Researcher: The target is a DUF2384 domain-containing protein from Pseudomonadaceae, possibly just one domain of it: MRKKPSVRKQSVPLSSGQYNKVLERAISVFGNQKLAEEWLGRPCRYFNGEMPSAIITDPVGLQAVEAYLQRIEHGVYQ

The starting binder is a nanobody: QLQLVESGGGLVQAGGSMRLSCAASRNFDDVLTGWHRQAPGKQRELVAKIFLDSTNYADSVKGRFTISRDNTKNTVYLQMNSLKVEDTAVYYCAALDLETDEAYWGQGTQVTVSS

Computed backbone of the complex, before any changes:
Amino acid sequence: MRKKPSVRKQSVPLSSGQYNKVLERAISVFGNQKLAEEWLGRPCRYFNGEMPSAIITDPVGLQAVEAYLQRIEHGVYQ
Amino acid sequence: QLQLVESGGGLVQAGGSMRLSCAASRNFDDVLTGWHRQAPGKQRELVAKIFLDSTNYADSVKGRFTISRDNTKNTVYLQMNSLKVEDTAVYYCAALDLETDEAYWGQGTQVTVSS
């Protein structure tokens, strides 16, 4: 049986600590865990139609989502 | 287009209460709405925010300020109790569309707390 070659992507391992930090910041923005998790799993135009939860597995995406949430958490709107 | 108009500011004695209103030109319960303030010589800071039924407050105002929304009037309120001199600032209403990162700001209303 031939298996498709896996793509070796250097992603930052999304430790429970890293996910929890993103989730905590999202909770601060959206007000509760249910809403924060829903946002994390919803395609977002600001992120070119990607789900935040999907892009945080990549170091650049993680930084982008964290910066977005941190800005909004502190009321810094662009 | 979303237009926001603040009202309710003015002069109040320390320990007193005041309610600010932010009237929106359309229904806005689907956006993050909040109050910000800017004291003389300081950067603007978030005071309180509301999204759907969830609210959050800056530590400096927790227990004293309450944000609420009346969707029948397209209005967000900030009830400010136990006011302190350090609450003196221009208060701005803001709304943020979380899908597009577009922000809408009111012109601000002055709150002055005298000792």

How does it sit, numbering each chain sequentially rather than by an antibody scheme?

Modeller: All structures and binding effects here are computed, not measured. The binder's CDR2 rests against target Val29, Phe30, Gly31 and Leu35. Its CDR3 meets the target's helical residues Phe30, Tyr68, Arg71 and Ile72, and the loop at Arg45 and Tyr46. Binder framework residues His36 and Trp105 join Ala94, Leu96 and Ala103 of CDR3 around target Tyr77.

Researcher: Does Glu99Arg make this a better or a worse binder?

Modeller: A worse one, by prediction. Binder Glu99, in CDR3, hydrogen-bonds to the backbone of target Arg45 and Tyr46. The arginine variant cannot be placed reliably; its positive charge may be unwelcome beside a loop already carrying arginines.

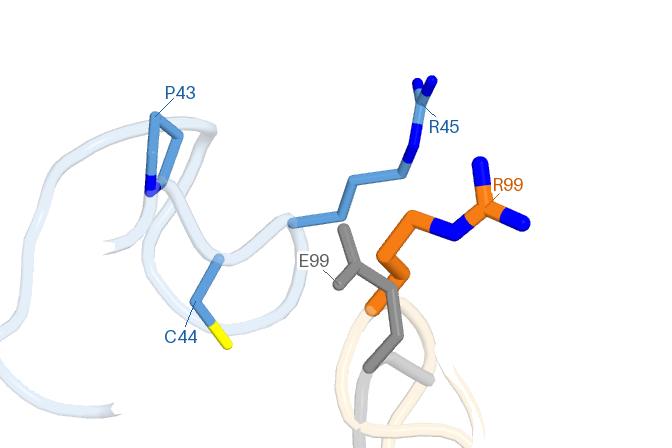
Glu99Arg, with the old side chain gray, the new one orange, and target Pro43, Cys44 and Arg45 blue. Dashes in these pictures mark polar contacts in a single prediction; the text goes by what most predictions agree on, which may be fewer bonds.

Researcher: Does Ala103Tyr compromise binding relative to the working design, still the starting sequence?

Modeller: Yes, it compromises predicted binding. Binder Ala103 lies against target Tyr77. With tyrosine, no dependable complex emerges, perhaps because this spot lacks room for another ring.

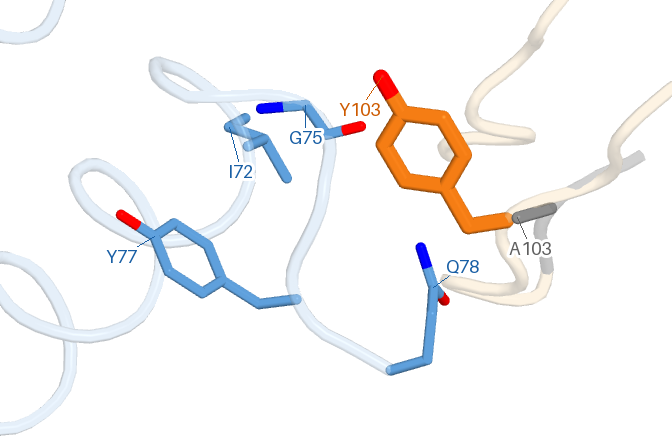
Ala103Tyr with target Ile72, Gly75, Tyr77 and Gln78.

Researcher: Leu98Val would impair recognition of the target. True?

Modeller: Not true; predicted recognition improves greatly, and this becomes the working design. In CDR3, leucine touches target Phe30 and Ile72, and its backbone hydrogen-bonds to Tyr68. Valine trades Ile72 for target Trp39 and adds a hydrogen bond from its backbone to that residue. The shorter side chain probably lets the loop settle closer.

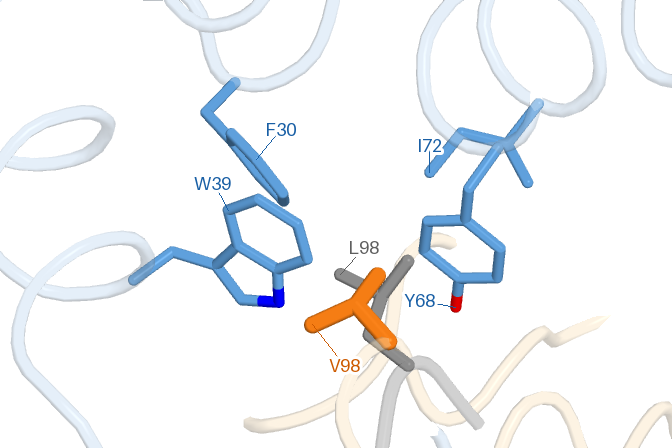
Leu98Val with target Phe30, Trp39, Tyr68 and Ile72.

Researcher: After Val98Ile, does the nanobody bind more or less avidly?

Modeller: Far less avidly, the prediction suggests. Valine fits against target Phe30 and Trp39, whereas the isoleucine variant has no trustworthy placement. Isoleucine is similarly branched and just one carbon larger, so the space seems tight.

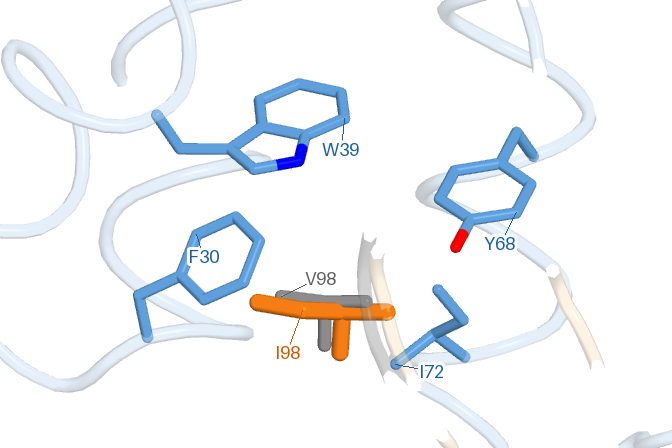
Val98Ile with target Phe30, Trp39, Tyr68 and Ile72.

Researcher: With Val98 in place, rank Glu99Arg against the working design: which binds more strongly?

Modeller: The working design, by a wide predicted margin. Binder Glu99 now forms a salt bridge with target Arg42, alongside backbone hydrogen bonds to Arg45 and Tyr46. Arginine again leaves the complex uncertain, plausibly through repulsion between like charges.

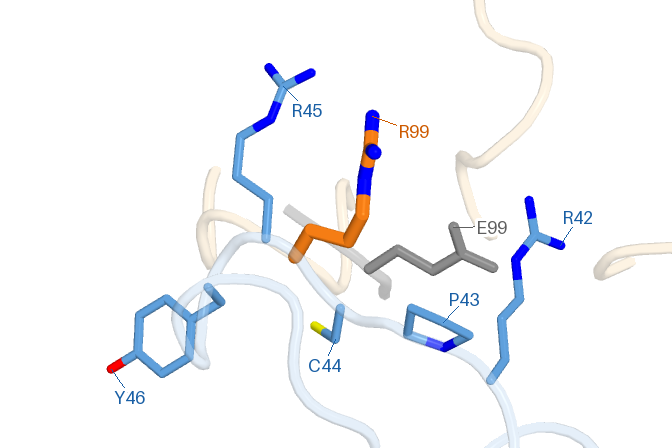
Glu99Arg beside the target loop from Arg42 to Tyr46.

Researcher: On this Val98 background, does the Ala103Tyr variant retain less affinity than the working design?

Modeller: Yes, far less is predicted. Alanine still touches target Tyr77, and tyrosine still yields no convincing arrangement. The likely crowding persists despite the change elsewhere in CDR3.

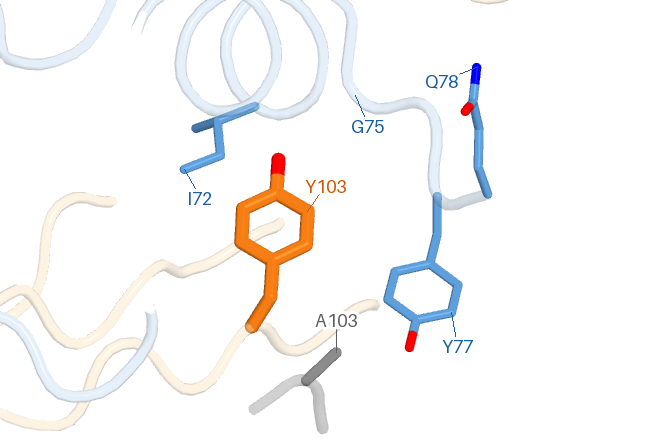
Ala103Tyr near target Ile72, Gly75, Tyr77 and Gln78.

Researcher: Would you judge the Glu99Trp variant a better or a worse binder?

Modeller: Neither; predicted binding stays comparable, so Glu99 remains. Tryptophan gives up the salt bridge but lies against target Trp39, Arg42 and Cys44, keeping the backbone bonds to Arg45 and Tyr46. Broader packing may compensate for the lost charge pairing.

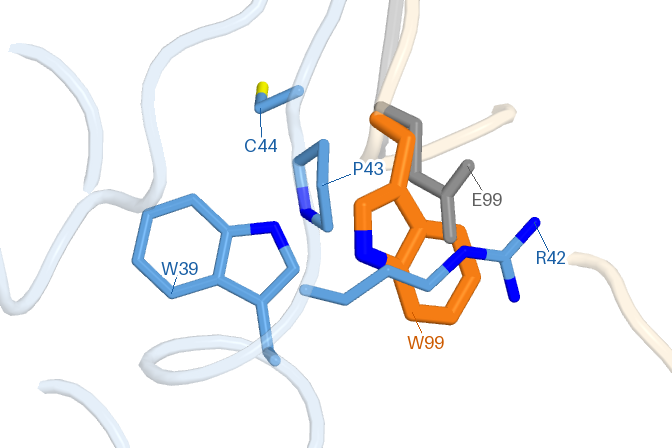
Glu99Trp with target Trp39, Arg42, Pro43 and Cys44.

Researcher: Does Leu96Tyr compromise binding?

Modeller: Yes, severely, as modelled. Binder Leu96 makes hydrophobic contact with target Ile72 and Tyr77. The variant's position is unresolved, but a rigid ring with a polar tip may fit poorly between them.

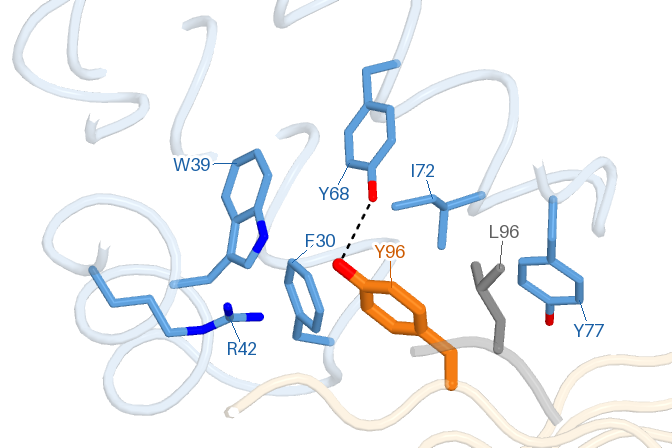
Leu96Tyr with target residues including Phe30, Ile72 and Tyr77.

Researcher: Phe51Tyr would impair recognition. Is that true?

Modeller: No, recognition is predicted to improve, and Tyr51 joins Val98 in the working design. Either ring at this CDR2 position rests on target Phe30 and Leu35. Aromatic packing is preserved, but the contacts do not explain why the added hydroxyl helps.

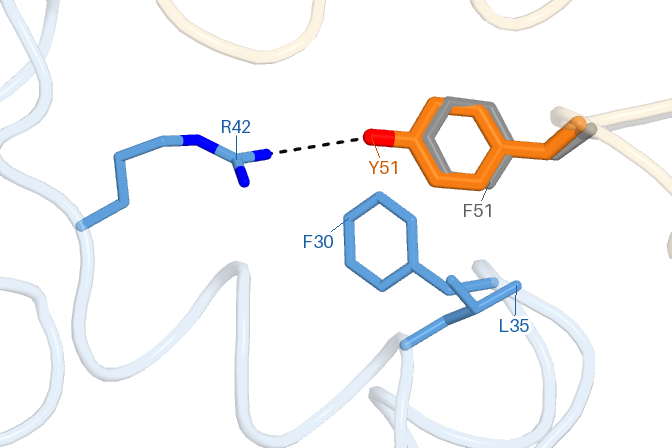
Phe51Tyr with target Phe30, Leu35 and Arg42.

Researcher: After Asp101Ser, is the target bound more or less avidly?

Modeller: Much less avidly, by prediction. Binder Asp101, in CDR3, nestles against target Tyr46 and Tyr68 and forms a salt bridge with Arg71. No reliable fit appears with serine, which cannot supply that charge.

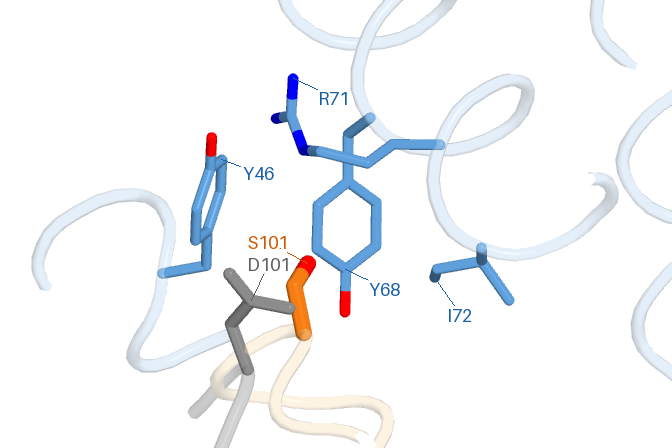
Asp101Ser with target Tyr46, Tyr68, Arg71 and Ile72.

Researcher: Which binds more strongly, the Asp101Leu variant or the working design?

Modeller: The working design is predicted to. Leucine touches target Tyr46, Tyr68, Arg71 and Ile72 but forfeits the salt bridge. The binder shifts, gaining contacts at target Val76 and Tyr77 while losing others at Gly75 and Val29. Here, packing apparently cannot replace charge.

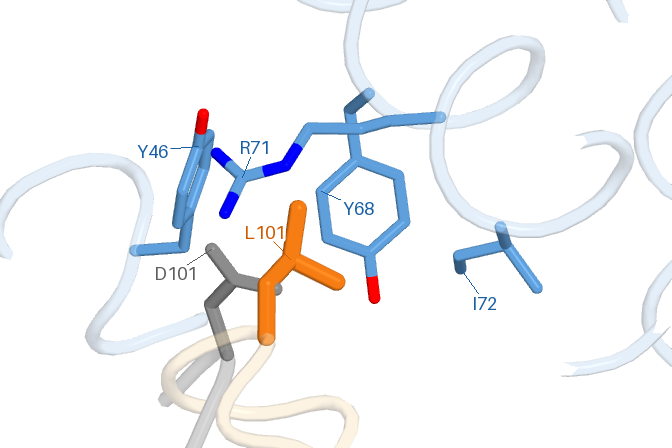
Asp101Leu with target Tyr46, Tyr68, Arg71 and Ile72.

Researcher: Does the Leu32Phe variant retain less affinity?

Modeller: Yes, its computed affinity is far lower. Binder Leu32, in CDR1, only grazes target Val29 and Tyr77; phenylalanine presses against Val29 and Phe30. Binder Ser54 gains a hydrogen bond to the target backbone at Phe30, while binder Lys49 loses one at Ser28. The ring may disturb how CDR2 sits.

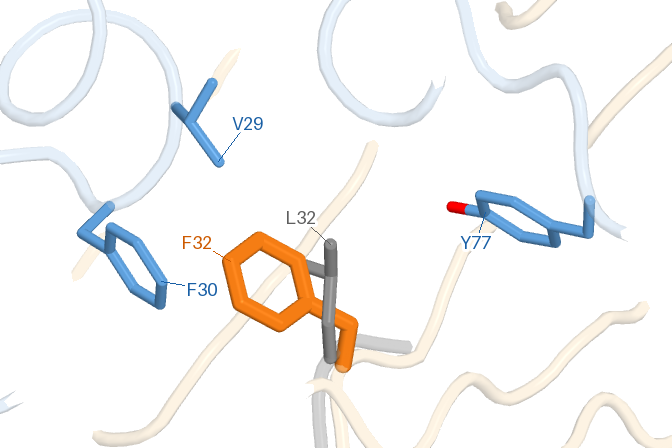
Leu32Phe with target Val29, Phe30 and Tyr77.

Researcher: Does Leu52Tyr give a better or a worse binder?

Modeller: A better one, as modelled, so Tyr52 enters the working design. This CDR2 residue touches target Leu35 before and after. A broad ring might cover that hydrophobic side chain better, though no new contact explains the gain.

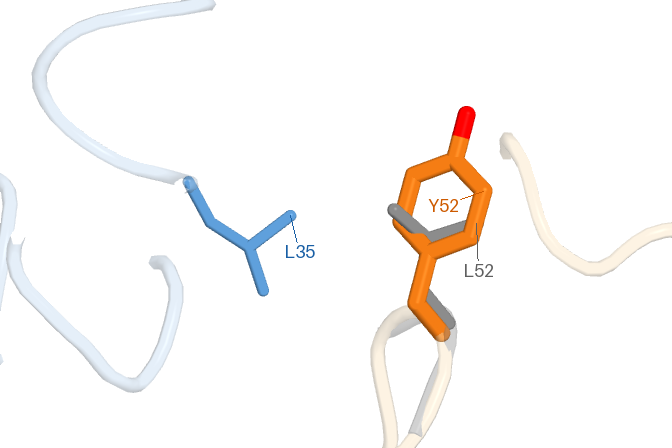
Leu52Tyr with target Leu35.

Researcher: With both tyrosines present, does Val98Leu compromise binding?

Modeller: Yes, predicted binding weakens. Leucine keeps contact with target Phe30 and Trp39 but loses its backbone bonds to Trp39 and Tyr68. Binder Glu99 also loses its salt bridge with target Arg42 and its backbone bond with target Tyr46. New hydrogen bonds from binder Tyr51 to target Arg42 and binder Asp101 to target Tyr68 apparently fail to compensate.

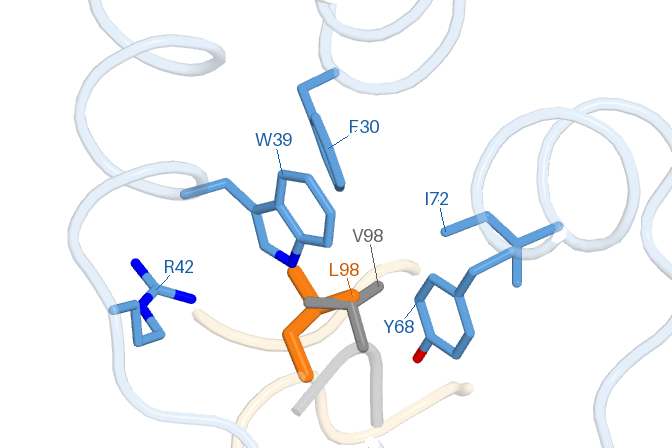
Val98Leu with target Phe30, Trp39, Arg42, Tyr68 and Ile72.

Researcher: Asp97Leu would impair recognition. True?

Modeller: True, predicted recognition suffers greatly. Binder Asp97 merely brushes target Tyr68, and leucine makes no lasting contact. Binder Asp30 gains a salt bridge to target Arg42, but binder Val98 loses its backbone bond to target Trp39, and binder Leu46 and Glu99 lose packing. Aspartate may help shape CDR3.

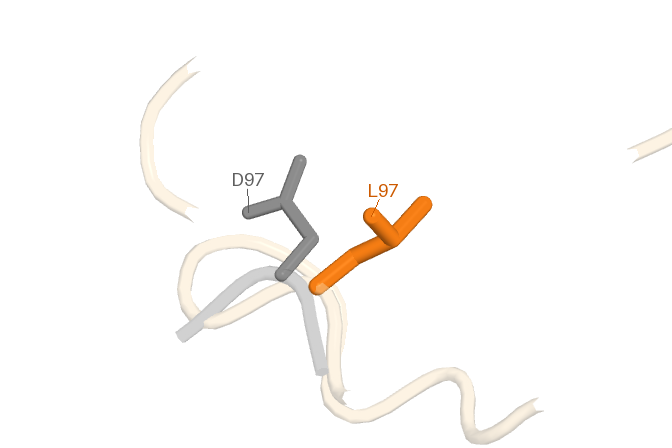
Asp97Leu, with no target residue near enough to draw.

Researcher: After Tyr51Asn, is binding more or less avid?

Modeller: Far less avid, by prediction, and the binder's placement becomes doubtful. Small, polar asparagine probably cannot cover target Phe30 and Leu35 as tyrosine does.

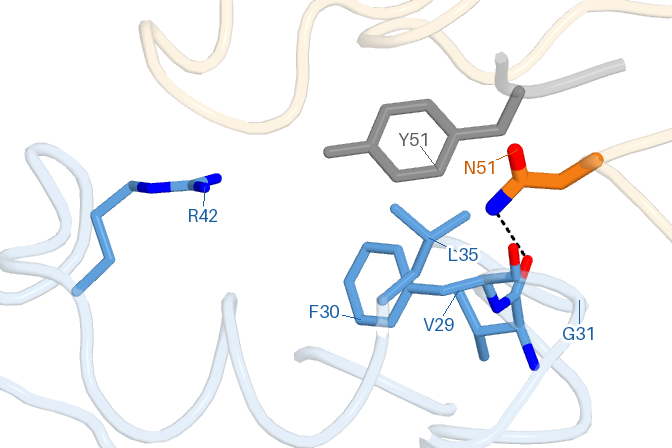
Tyr51Asn with target Val29, Phe30, Gly31, Leu35 and Arg42.

Researcher: Rank Tyr51Leu against the working design: which binds more strongly?

Modeller: The working design is predicted to be far stronger. Replacing the ring against target Phe30 and Leu35 with leucine leaves no credible complex, suggesting that hydrophobicity alone is insufficient.

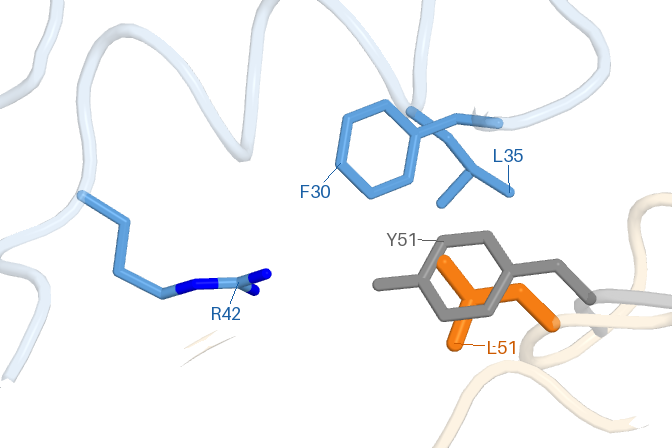
Tyr51Leu with target Phe30, Leu35 and Arg42.

Researcher: Which design is best overall?

Modeller: The one carrying Leu98Val, Phe51Tyr and Leu52Tyr, with a confidently modelled interface and far better predicted binding than the start: QLQLVESGGGLVQAGGSMRLSCAASRNFDDVLTGWHRQAPGKQRELVAKIYYDSTNYADSVKGRFTISRDNTKNTVYLQMNSLKVEDTAVYYCAALDVETDEAYWGQGTQVTVSS

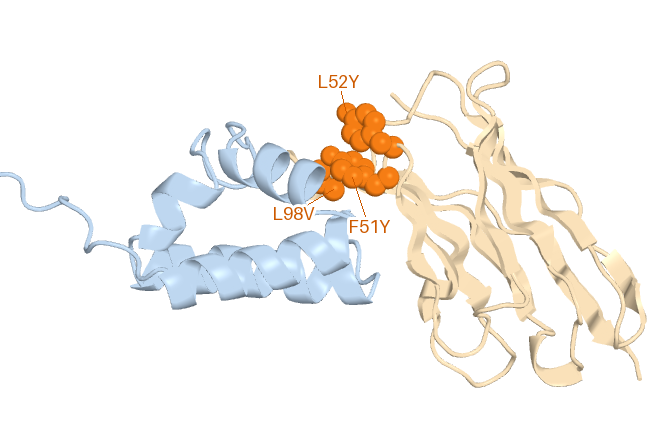
The final complex, target pale blue and binder pale orange, with changed side chains as orange spheres.

Researcher: What does this target want from a binder?

Modeller: The predictions favor compact valine at binder position 98 against target Phe30 and Trp39, tyrosine at 51 over Phe30 and Leu35, and another at 52 on Leu35. They favor aspartate at 101 opposite target Arg71, with binder Leu96 and small Ala103 beside target Tyr77. Binder position 99 accepts glutamate or tryptophan, both preserving backbone bonds to the target loop.

In the binder, the predictions disfavor arginine at 99, leucine or isoleucine at 98, the added rings at 32, 96 and 103, and losing the ring at 51 or the charge at 101. They also favor keeping Asp97, though it hardly meets the target.